A tyrosine sits among the helices of this target, a tetratricopeptide repeat protein from Actinomycetes. Its broad ring offers a binder something to pack against, on a surface that also carries small alanines and charged side chains.

The target's sequence is: MRKRALDLLKGTADRRVKAATWDAYGYAHHQLGQHQQATDCYRQTLELYRHLGERFGEAETLTRLGDSHHAADETAAARDTWQRALAILDDLGHPDAVQVRTTLNTLT

The starting design is a 74-residue minibinder: DEELERQFAELIRKTKVDGAGSFDEVAAVYKELMRRAGIDWDDPEDEDQRADVRKFRKAFSEALAELIREEQAA

Structure prediction before any mutation:
């Protein structure tokens, strides 16, 4: 495999692969209870989706980041992160907003 | 999907046996399996592909979690 991540990921589709790979690592760490590592991975995913203009991908990632903050007992960060996801989903008219709103309401 | 999870884990392990395990090589495994599934990375508006991408991300994540757990136990 040729060696530099930037050489592999210079196209838009390659950036989507990179974002998806970071997301997969983030979810894997989350499943293992490794919430700091999960958070670090999800921030990489967010950066890529923001540069790509992928609003739904950004919202999905923010939802998962909020889940990781919540699992780490970081309630204020979780609420803030889920609120950001909800704003995007509401603007898109996406039905996933319903679940995120429900999650926020249970936090009070 | 258990079969898809098995395919990801098999290819990632093969990559490690061949002397690599960097982020770039894991990304290359993901790209290759998405390519085999016929996913077009250049068509961001294809709703069927977005659903397939979500399914593949879940399976890939589960394979990675197993491999991370194995590495940390070693």
């Amino acid at each position: 495999m040729r060696k530099r991540a930037l050489d592999l990921l210079k196209g838009t589709a390659d950036r989507r692969v990179k974002a998806a790979t970071w997301d997969a690592y983030g979810y894997a760490h989350h499943q293992l209870g490794q919430h700091q590592q999960a958070t670090d991975c999800y921030r990489q995913t967010l950066e890529l989706y923001r540069h790509l203009g992928e609003r739904f991908g950004e919202a999905e990632t923010l939802t998962r980041l909020g889940d990781s903050h919540h699992a780490a007992d970081e309630t204020a960060a979780a609420r803030d992160t889920w609120q950001r996801a909800l704003a995007i989903l509401d603007d898109l008219g996406h039905p996933d907003a319903v679940q995120v709103r429900t999650t926020l309401n249970t936090l009070t | 999907d258990e079969e898809l999870e098995r395919q990801f884990a098999e290819l990632i392990r093969k990559t490690k046996v061949d002397g690599a395990g960097s982020f770039d090589e894991v990304a290359a495994v993901y790209k290759e399996l998405m390519r085999r599934a016929g996913i077009d990375w250049d068509d961001p508006e294809d709703e069927d592909q977005r659903a397939d991408v979500r399914k593949f991300r879940k399976a890939f994540s589960e394979a990675l979690a197993e491999l991370i757990r194995e590495e940390q136990a070693a």

That tyrosine is the target's Y25. The binder meets it with F23 and V26 from helix 2 and with L64 and I68 from helix 3, while the loop between those helices reaches the target's R16. Each trial mutates the template, meaning the best design so far, and is compared with it. All the structures here, and every gain, loss or tie in affinity, come from computation rather than measurement.

## Trial 1: position 41

Changing W to T at position 41 gives a higher predicted affinity. The loop tryptophan packs against the target's R16 and V17 and makes a backbone hydrogen bond to R16, whereas threonine only grazes them. Elsewhere, the binder's R57 gains a hydrogen bond to the target's Y49, and its R69 meets the target's L32. Shedding the bulky ring may let helix 3 settle better. This design becomes the template.

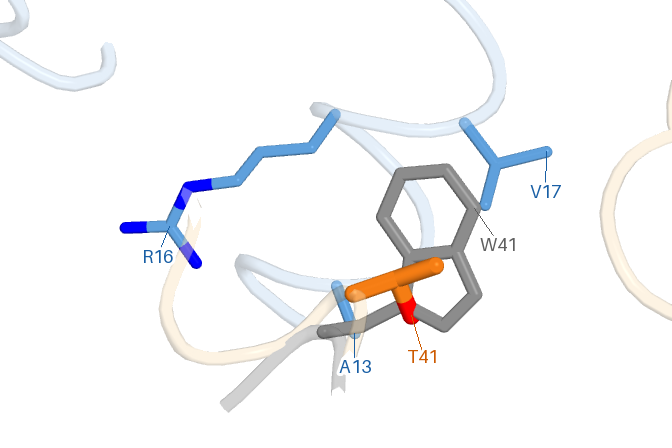
W to T at position 41, with the old side chain in gray, the new one in orange and the target's A13, R16 and V17 in blue. Here and below, any dashes link polar atoms that lie close in one sampled model; the text counts only contacts that most of the models share.

## Trial 2: position 42

With D to N at position 42, predicted affinity is about the same. The loop aspartate only brushes the target's A13 and R16, while the neutral asparagine makes a backbone hydrogen bond to R16. That bond brings no evident benefit, and the template stays.

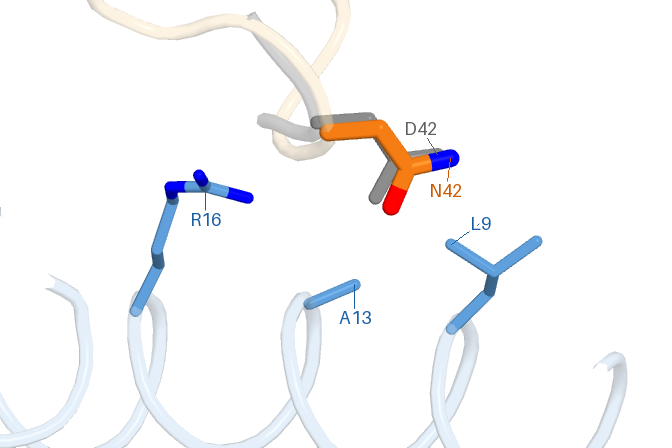
D to N at position 42, near the target's L9, A13 and R16.

## Trial 3: positions 42 and 65

This trial pairs D to S at position 42 with A to T at position 65, and predicted affinity is higher. Serine makes no lasting contact with the target. On helix 3, threonine keeps alanine's contact with the target's A28 and also reaches L32, though the binder's F60 leaves the target's T21. The extra packing could explain the gain, but neither mutation is tested alone. Both enter the template.

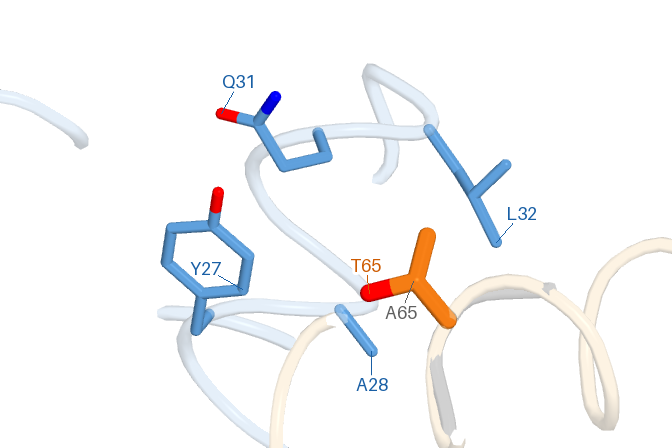
A to T at position 65, with the target's Y27, A28, Q31 and L32.

## Trial 4: position 27

Predicted affinity is much lower after A to Y at position 27. This helix 2 alanine rests against the target's T21, but tyrosine lies against V17 and K18 instead. The binder's L64 also trades the target's A24 for A28. The likely reading is that a space suited to a methyl group cannot hold a ring without disturbing the fit.

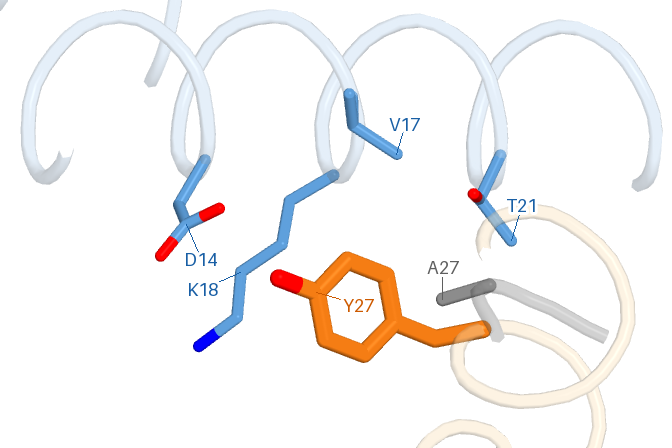
A to Y at position 27, among the target's D14, V17, K18 and T21.

## Trial 5: position 61

S to G at position 61 leaves predicted affinity essentially unchanged. The helix 3 serine packs against the target's A24 and Y27, which glycine hardly reaches, while the binder's F60 regains the target's T21. Serine's packing seems either minor or easily compensated, and the template keeps it.

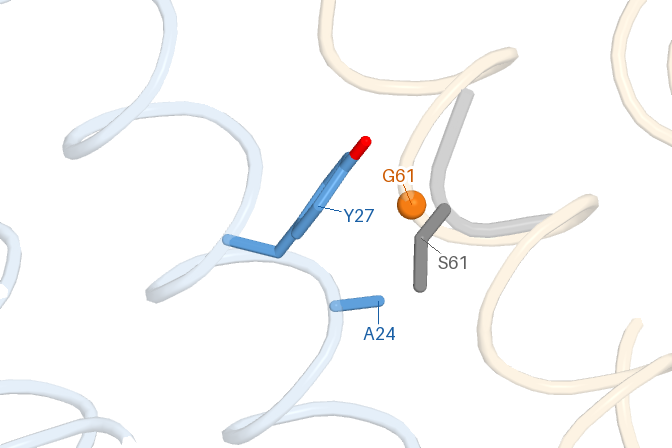
S to G at position 61, facing the target's A24 and Y27.

## Trial 6: position 23

For F to Y at position 23, predicted affinity is lower. Both rings pack from helix 2 against the target's K18, T21, W22 and Y25, and tyrosine adds a hydrogen bond to the K18 backbone. However, the binder's R57 loses contact with the target's A20. A hydroxyl gives up water when it is buried, and the new bond may not repay that cost.

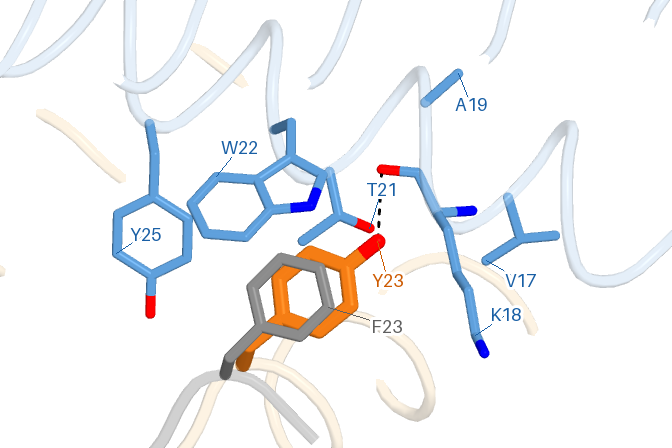
F to Y at position 23, with the target's K18, T21, W22 and Y25.

## Trial 7: positions 20 and 26

Combining A to V at position 20 with V to L at position 26 makes predicted affinity far lower. Position 20, in a loop, has no stable target contact either way. On helix 2, valine touches the target's T21 and Y25, but leucine keeps only T21, and the binder's F23 loses the target's K18. New salt bridges form elsewhere, yet apparently cannot offset the disturbed packing. The pairing leaves the responsible mutation uncertain.

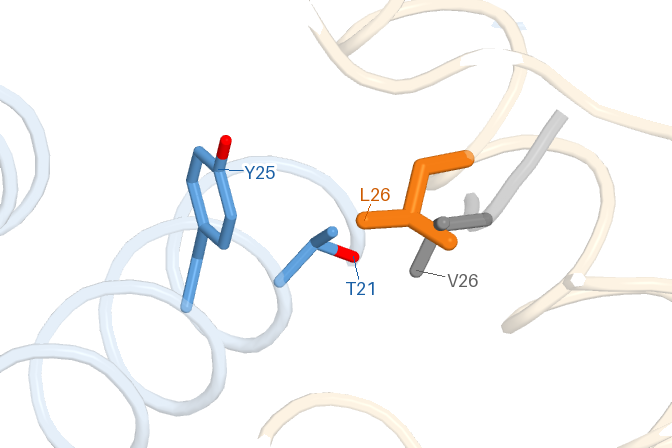
V to L at position 26, beside the target's T21 and Y25.

## Trial 8: positions 27 and 45

Here A to Y at position 27 comes with E to M at position 45, and predicted affinity is much lower. The tyrosine keeps alanine's contact with the target's T21, adds V17 and K18, and hydrogen-bonds to D14. Loop position 45 stays clear of the target. Since tyrosine alone causes a similar drop, it is the probable culprit despite its added contacts.

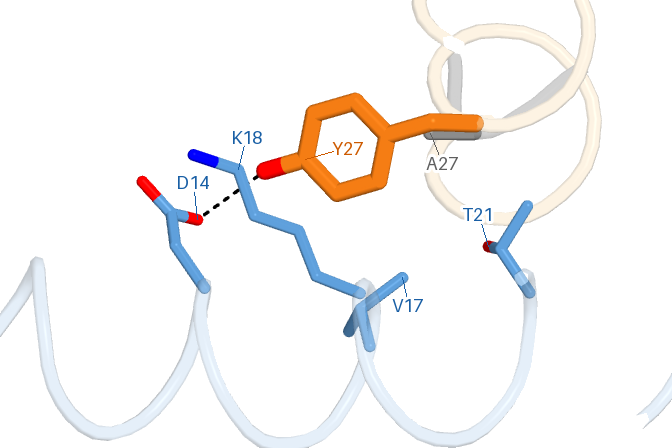
A to Y at position 27, shown with the target's D14, V17, K18 and T21.

## Trial 9: positions 27 and 55

A far lower predicted affinity follows A to F at position 27 together with K to R at position 55. Phenylalanine spreads beyond the target's T21 onto V17 and K18, while position 55 on helix 3 makes no persistent target contact before or after. Phenylalanine lacks tyrosine's hydroxyl, so the shared result suggests that bulk is the problem.

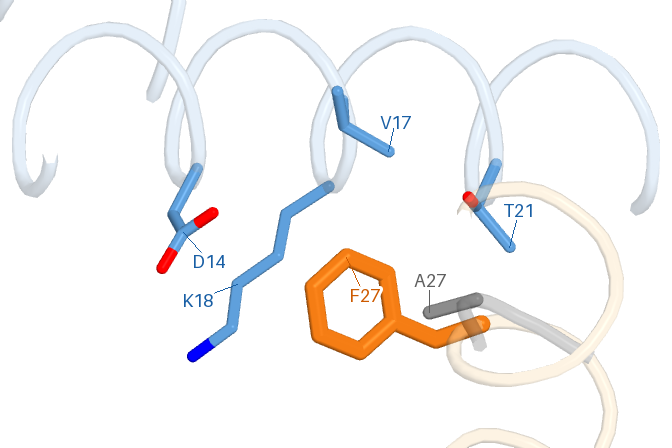
A to F at position 27, near the target's D14, V17, K18 and T21.

## Trial 10: positions 65 and 69

With T to V at position 65 and R to V at position 69, predicted affinity is lower. Both helix 3 positions keep their target partners, A28 and L32 for the first and L32 for the second. On helix 2, the binder's V26 and Y30 lose the target's T21 and V17, respectively. Valine's modest preference for helices could matter, but the local contacts do not explain the decline.

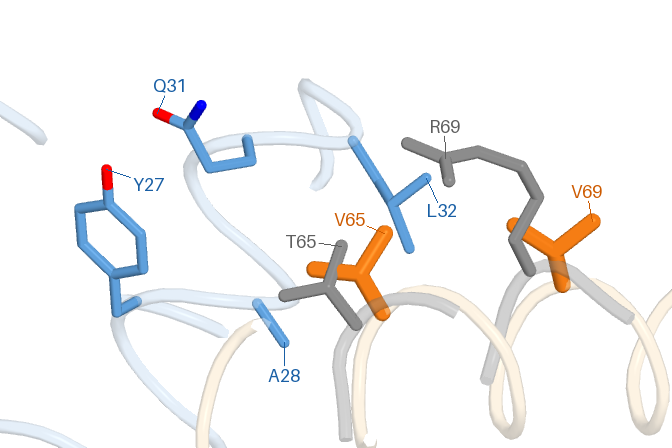
T to V at position 65 and R to V at position 69, with the target's Y27, A28, Q31 and L32.

## Trial 11: positions 45 and 62

E to M at position 45 plus E to R at position 62 yields a higher predicted affinity. The helix 3 glutamate at position 62 skims the target's Y27, and neither new side chain holds a target contact. Still, the binder's T41 and S42 both gain backbone hydrogen bonds to the target's R16, and the target's T21 gains the binder's F60 while losing its V26. The benefit may be indirect, through loop shape or altered charge, and cannot be assigned to either mutation. The template takes both.

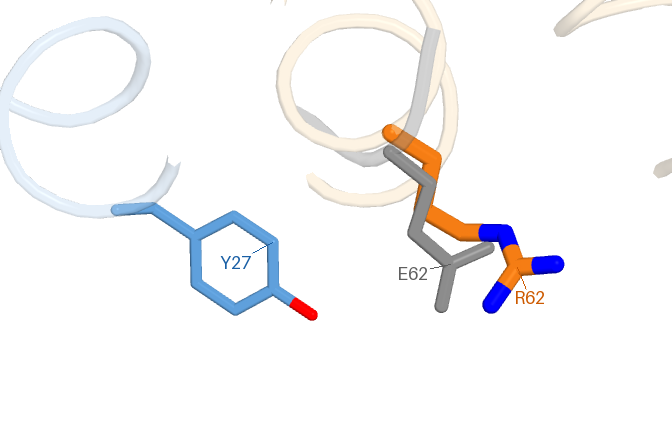
E to R at position 62, next to the target's Y27.

## Trial 12: positions 26 and 27

Predicted affinity is far lower when V to L at position 26 joins A to Y at position 27. Leucine retains the target's Y25, while tyrosine leaves T21 for V17, K18 and a hydrogen bond to D14. The binder's S42 and R57 lose their hydrogen bonds to the target's R16 and Y49. Enlarging these helix 2 neighbors plausibly unsettles the wider interface.

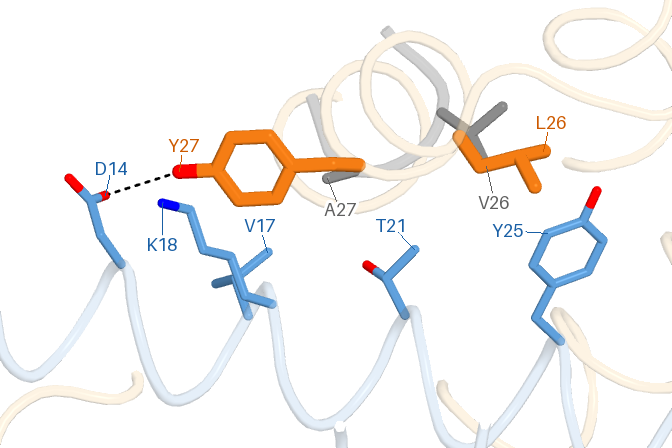
V to L at position 26 and A to Y at position 27, with the target's D14, V17, K18, T21 and Y25.

## Trial 13: positions 19 and 68

The mutations are G to A at position 19 and I to L at position 68, and predicted affinity is lower. The loop alanine makes a backbone hydrogen bond to the target's Y25, where glycine has no regular contact. On helix 3, isoleucine spans the target's Y25 and L32, but leucine reaches only Y25. Either that lost packing or a less flexible loop could be responsible.

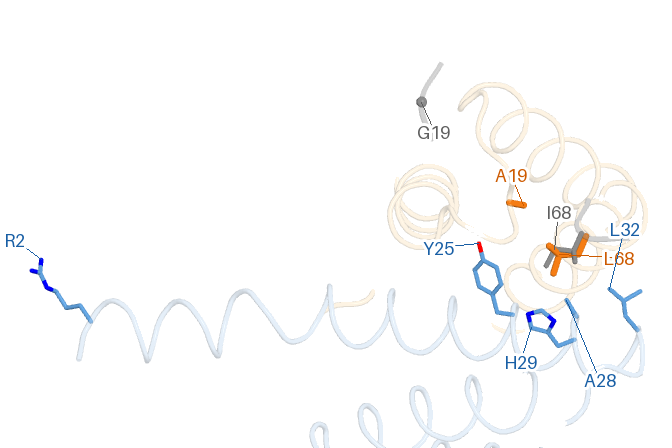
G to A at position 19 and I to L at position 68, around the target's Y25, A28, H29 and L32.

## Trial 14: positions 26 and 68

Making V to L at position 26 and I to L at position 68 leaves predicted affinity much lower. Position 26 still touches the target's Y25, while position 68 this time keeps L32 and loses Y25. Hydrogen bonds from the binder's S42 and Q72 to the target's R16 and Q34 disappear. Isoleucine's branching seems better suited to spanning both partners, though its share of the drop is unknown.

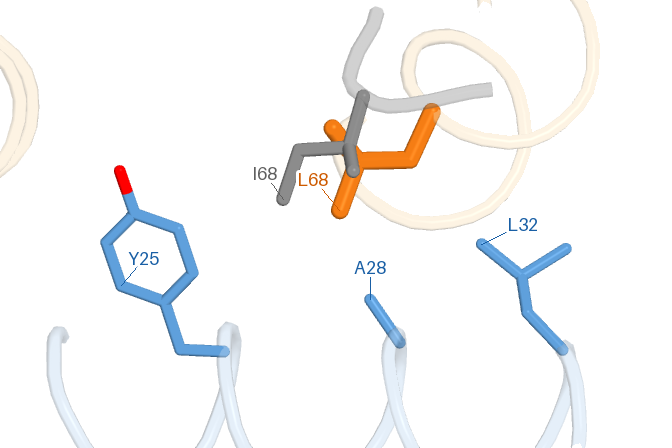
I to L at position 68, with the target's Y25, A28 and L32.

## Trial 15: position 57

After R to L at position 57, predicted affinity is lower. This helix 3 arginine packs on the target's A20, forms a salt bridge with D23 and hydrogen-bonds to Y49. Leucine keeps only the packing. It also removes a positive charge near the target's R64, but the lost polar interactions appear to matter more.

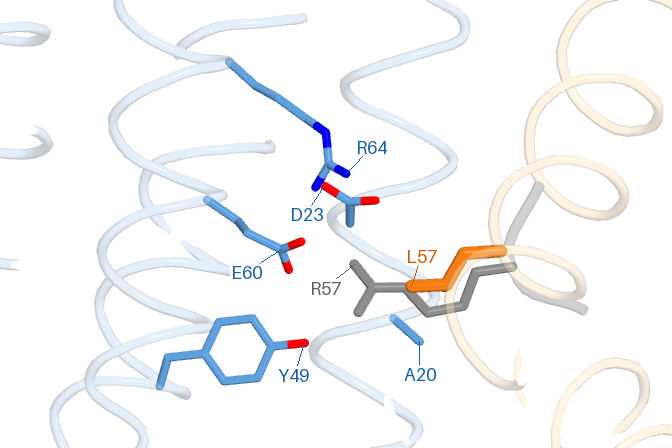
R to L at position 57, among the target's A20, D23, Y49, E60 and R64.

## Trial 16: position 64

L to P at position 64 results in far lower predicted affinity. Leucine packs against the target's A24 and Y25, whereas proline merely grazes A28. The binder shifts on the target, and its F23, Y30 and R57 lose the target's Y25, V17 and A20, respectively. Proline cannot donate a backbone hydrogen bond, so it probably distorts helix 3 as well as removing a hydrophobic anchor.

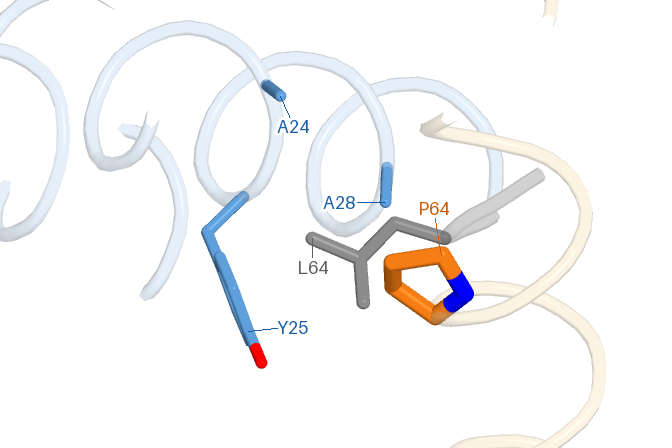
L to P at position 64, opposite the target's A24, Y25 and A28.

## Trial 17: position 61

On the current template, S to G at position 61 makes no appreciable difference to predicted affinity. Glycine again gives up most of the contact with the target's A24 and Y27, and the binder's R57 now packs against the target's D23. The serine looks dispensable in both backgrounds, but it stays in the template.

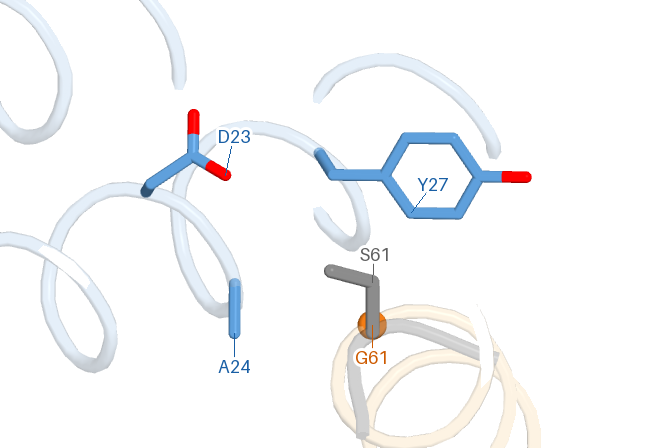
S to G at position 61, with the target's D23, A24 and Y27.

## Trial 18: position 26

With V to L at position 26 alone, predicted affinity is much lower. Both side chains pack against the target's Y25, so the contacts offer no explanation. Perhaps the longer leucine fits poorly within the binder or against that ring. This mutation could by itself account for the large drops in the earlier pairs containing it.

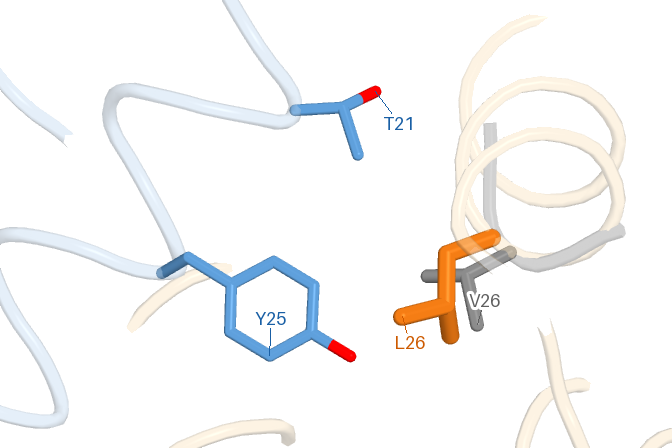
V to L at position 26, close to the target's T21 and Y25.

## Trial 19: positions 27 and 65

A to F at position 27, paired with T to V at position 65, gives far lower predicted affinity. Phenylalanine leaves the target's T21 for D14, V17 and K18, and the binder's Y30 and K31 both lose V17. At position 65, valine keeps the target's A28 but exchanges Q31 for L32. The ring is the likelier cause, since every aromatic tried at position 27 accompanies a large drop.

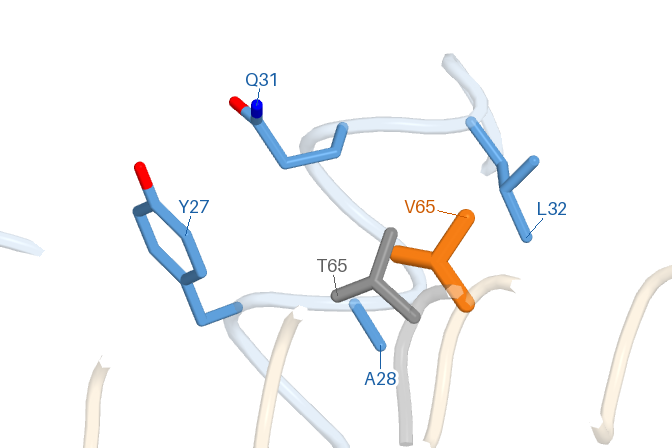
T to V at position 65, beside the target's Y27, A28, Q31 and L32.

## What the target wants

The best design is the template from trial 11, with a predicted affinity far higher than the start's and a confidently modelled interface. It carries W to T at position 41, D to S at 42, E to M at 45, E to R at 62 and A to T at 65.

Its sequence is: DEELERQFAELIRKTKVDGAGSFDEVAAVYKELMRRAGIDTSDPMDEDQRADVRKFRKAFSRALTELIREEQAA

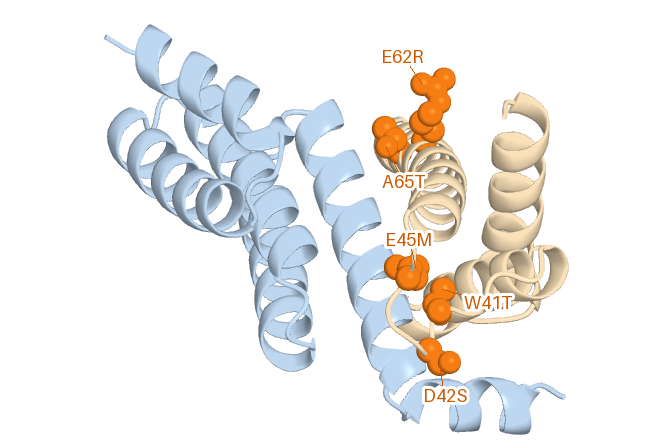
The final complex, with the target in pale blue, the binder in pale orange and side chains that differ from the start as orange spheres.

The predictions favor a closely fitted hydrophobic patch around the target's T21, A24 and Y25. On the binder, that means phenylalanine at 23, compact valine at 26, small alanine at 27 and leucine at 64 in an unbroken helix. Isoleucine at 68 spans the target's Y25 and L32, although its advantage over leucine is seen only in paired mutations.

Around that patch, they favor arginine at 57 to engage the target's D23 and Y49, and threonine over tryptophan at 41, where the loop backbone meets the target's R16. Position 61 accepts serine or glycine. The new residues at 42, 45, 62 and 65 are supported only in pairs.

The changes to avoid, by these predictions, are a ring at 27, leucine at 26 and proline at 64, followed by tyrosine at 23 and leucine at 57. On this surface, a side chain that fits appears to be worth more than a larger one that adds contacts.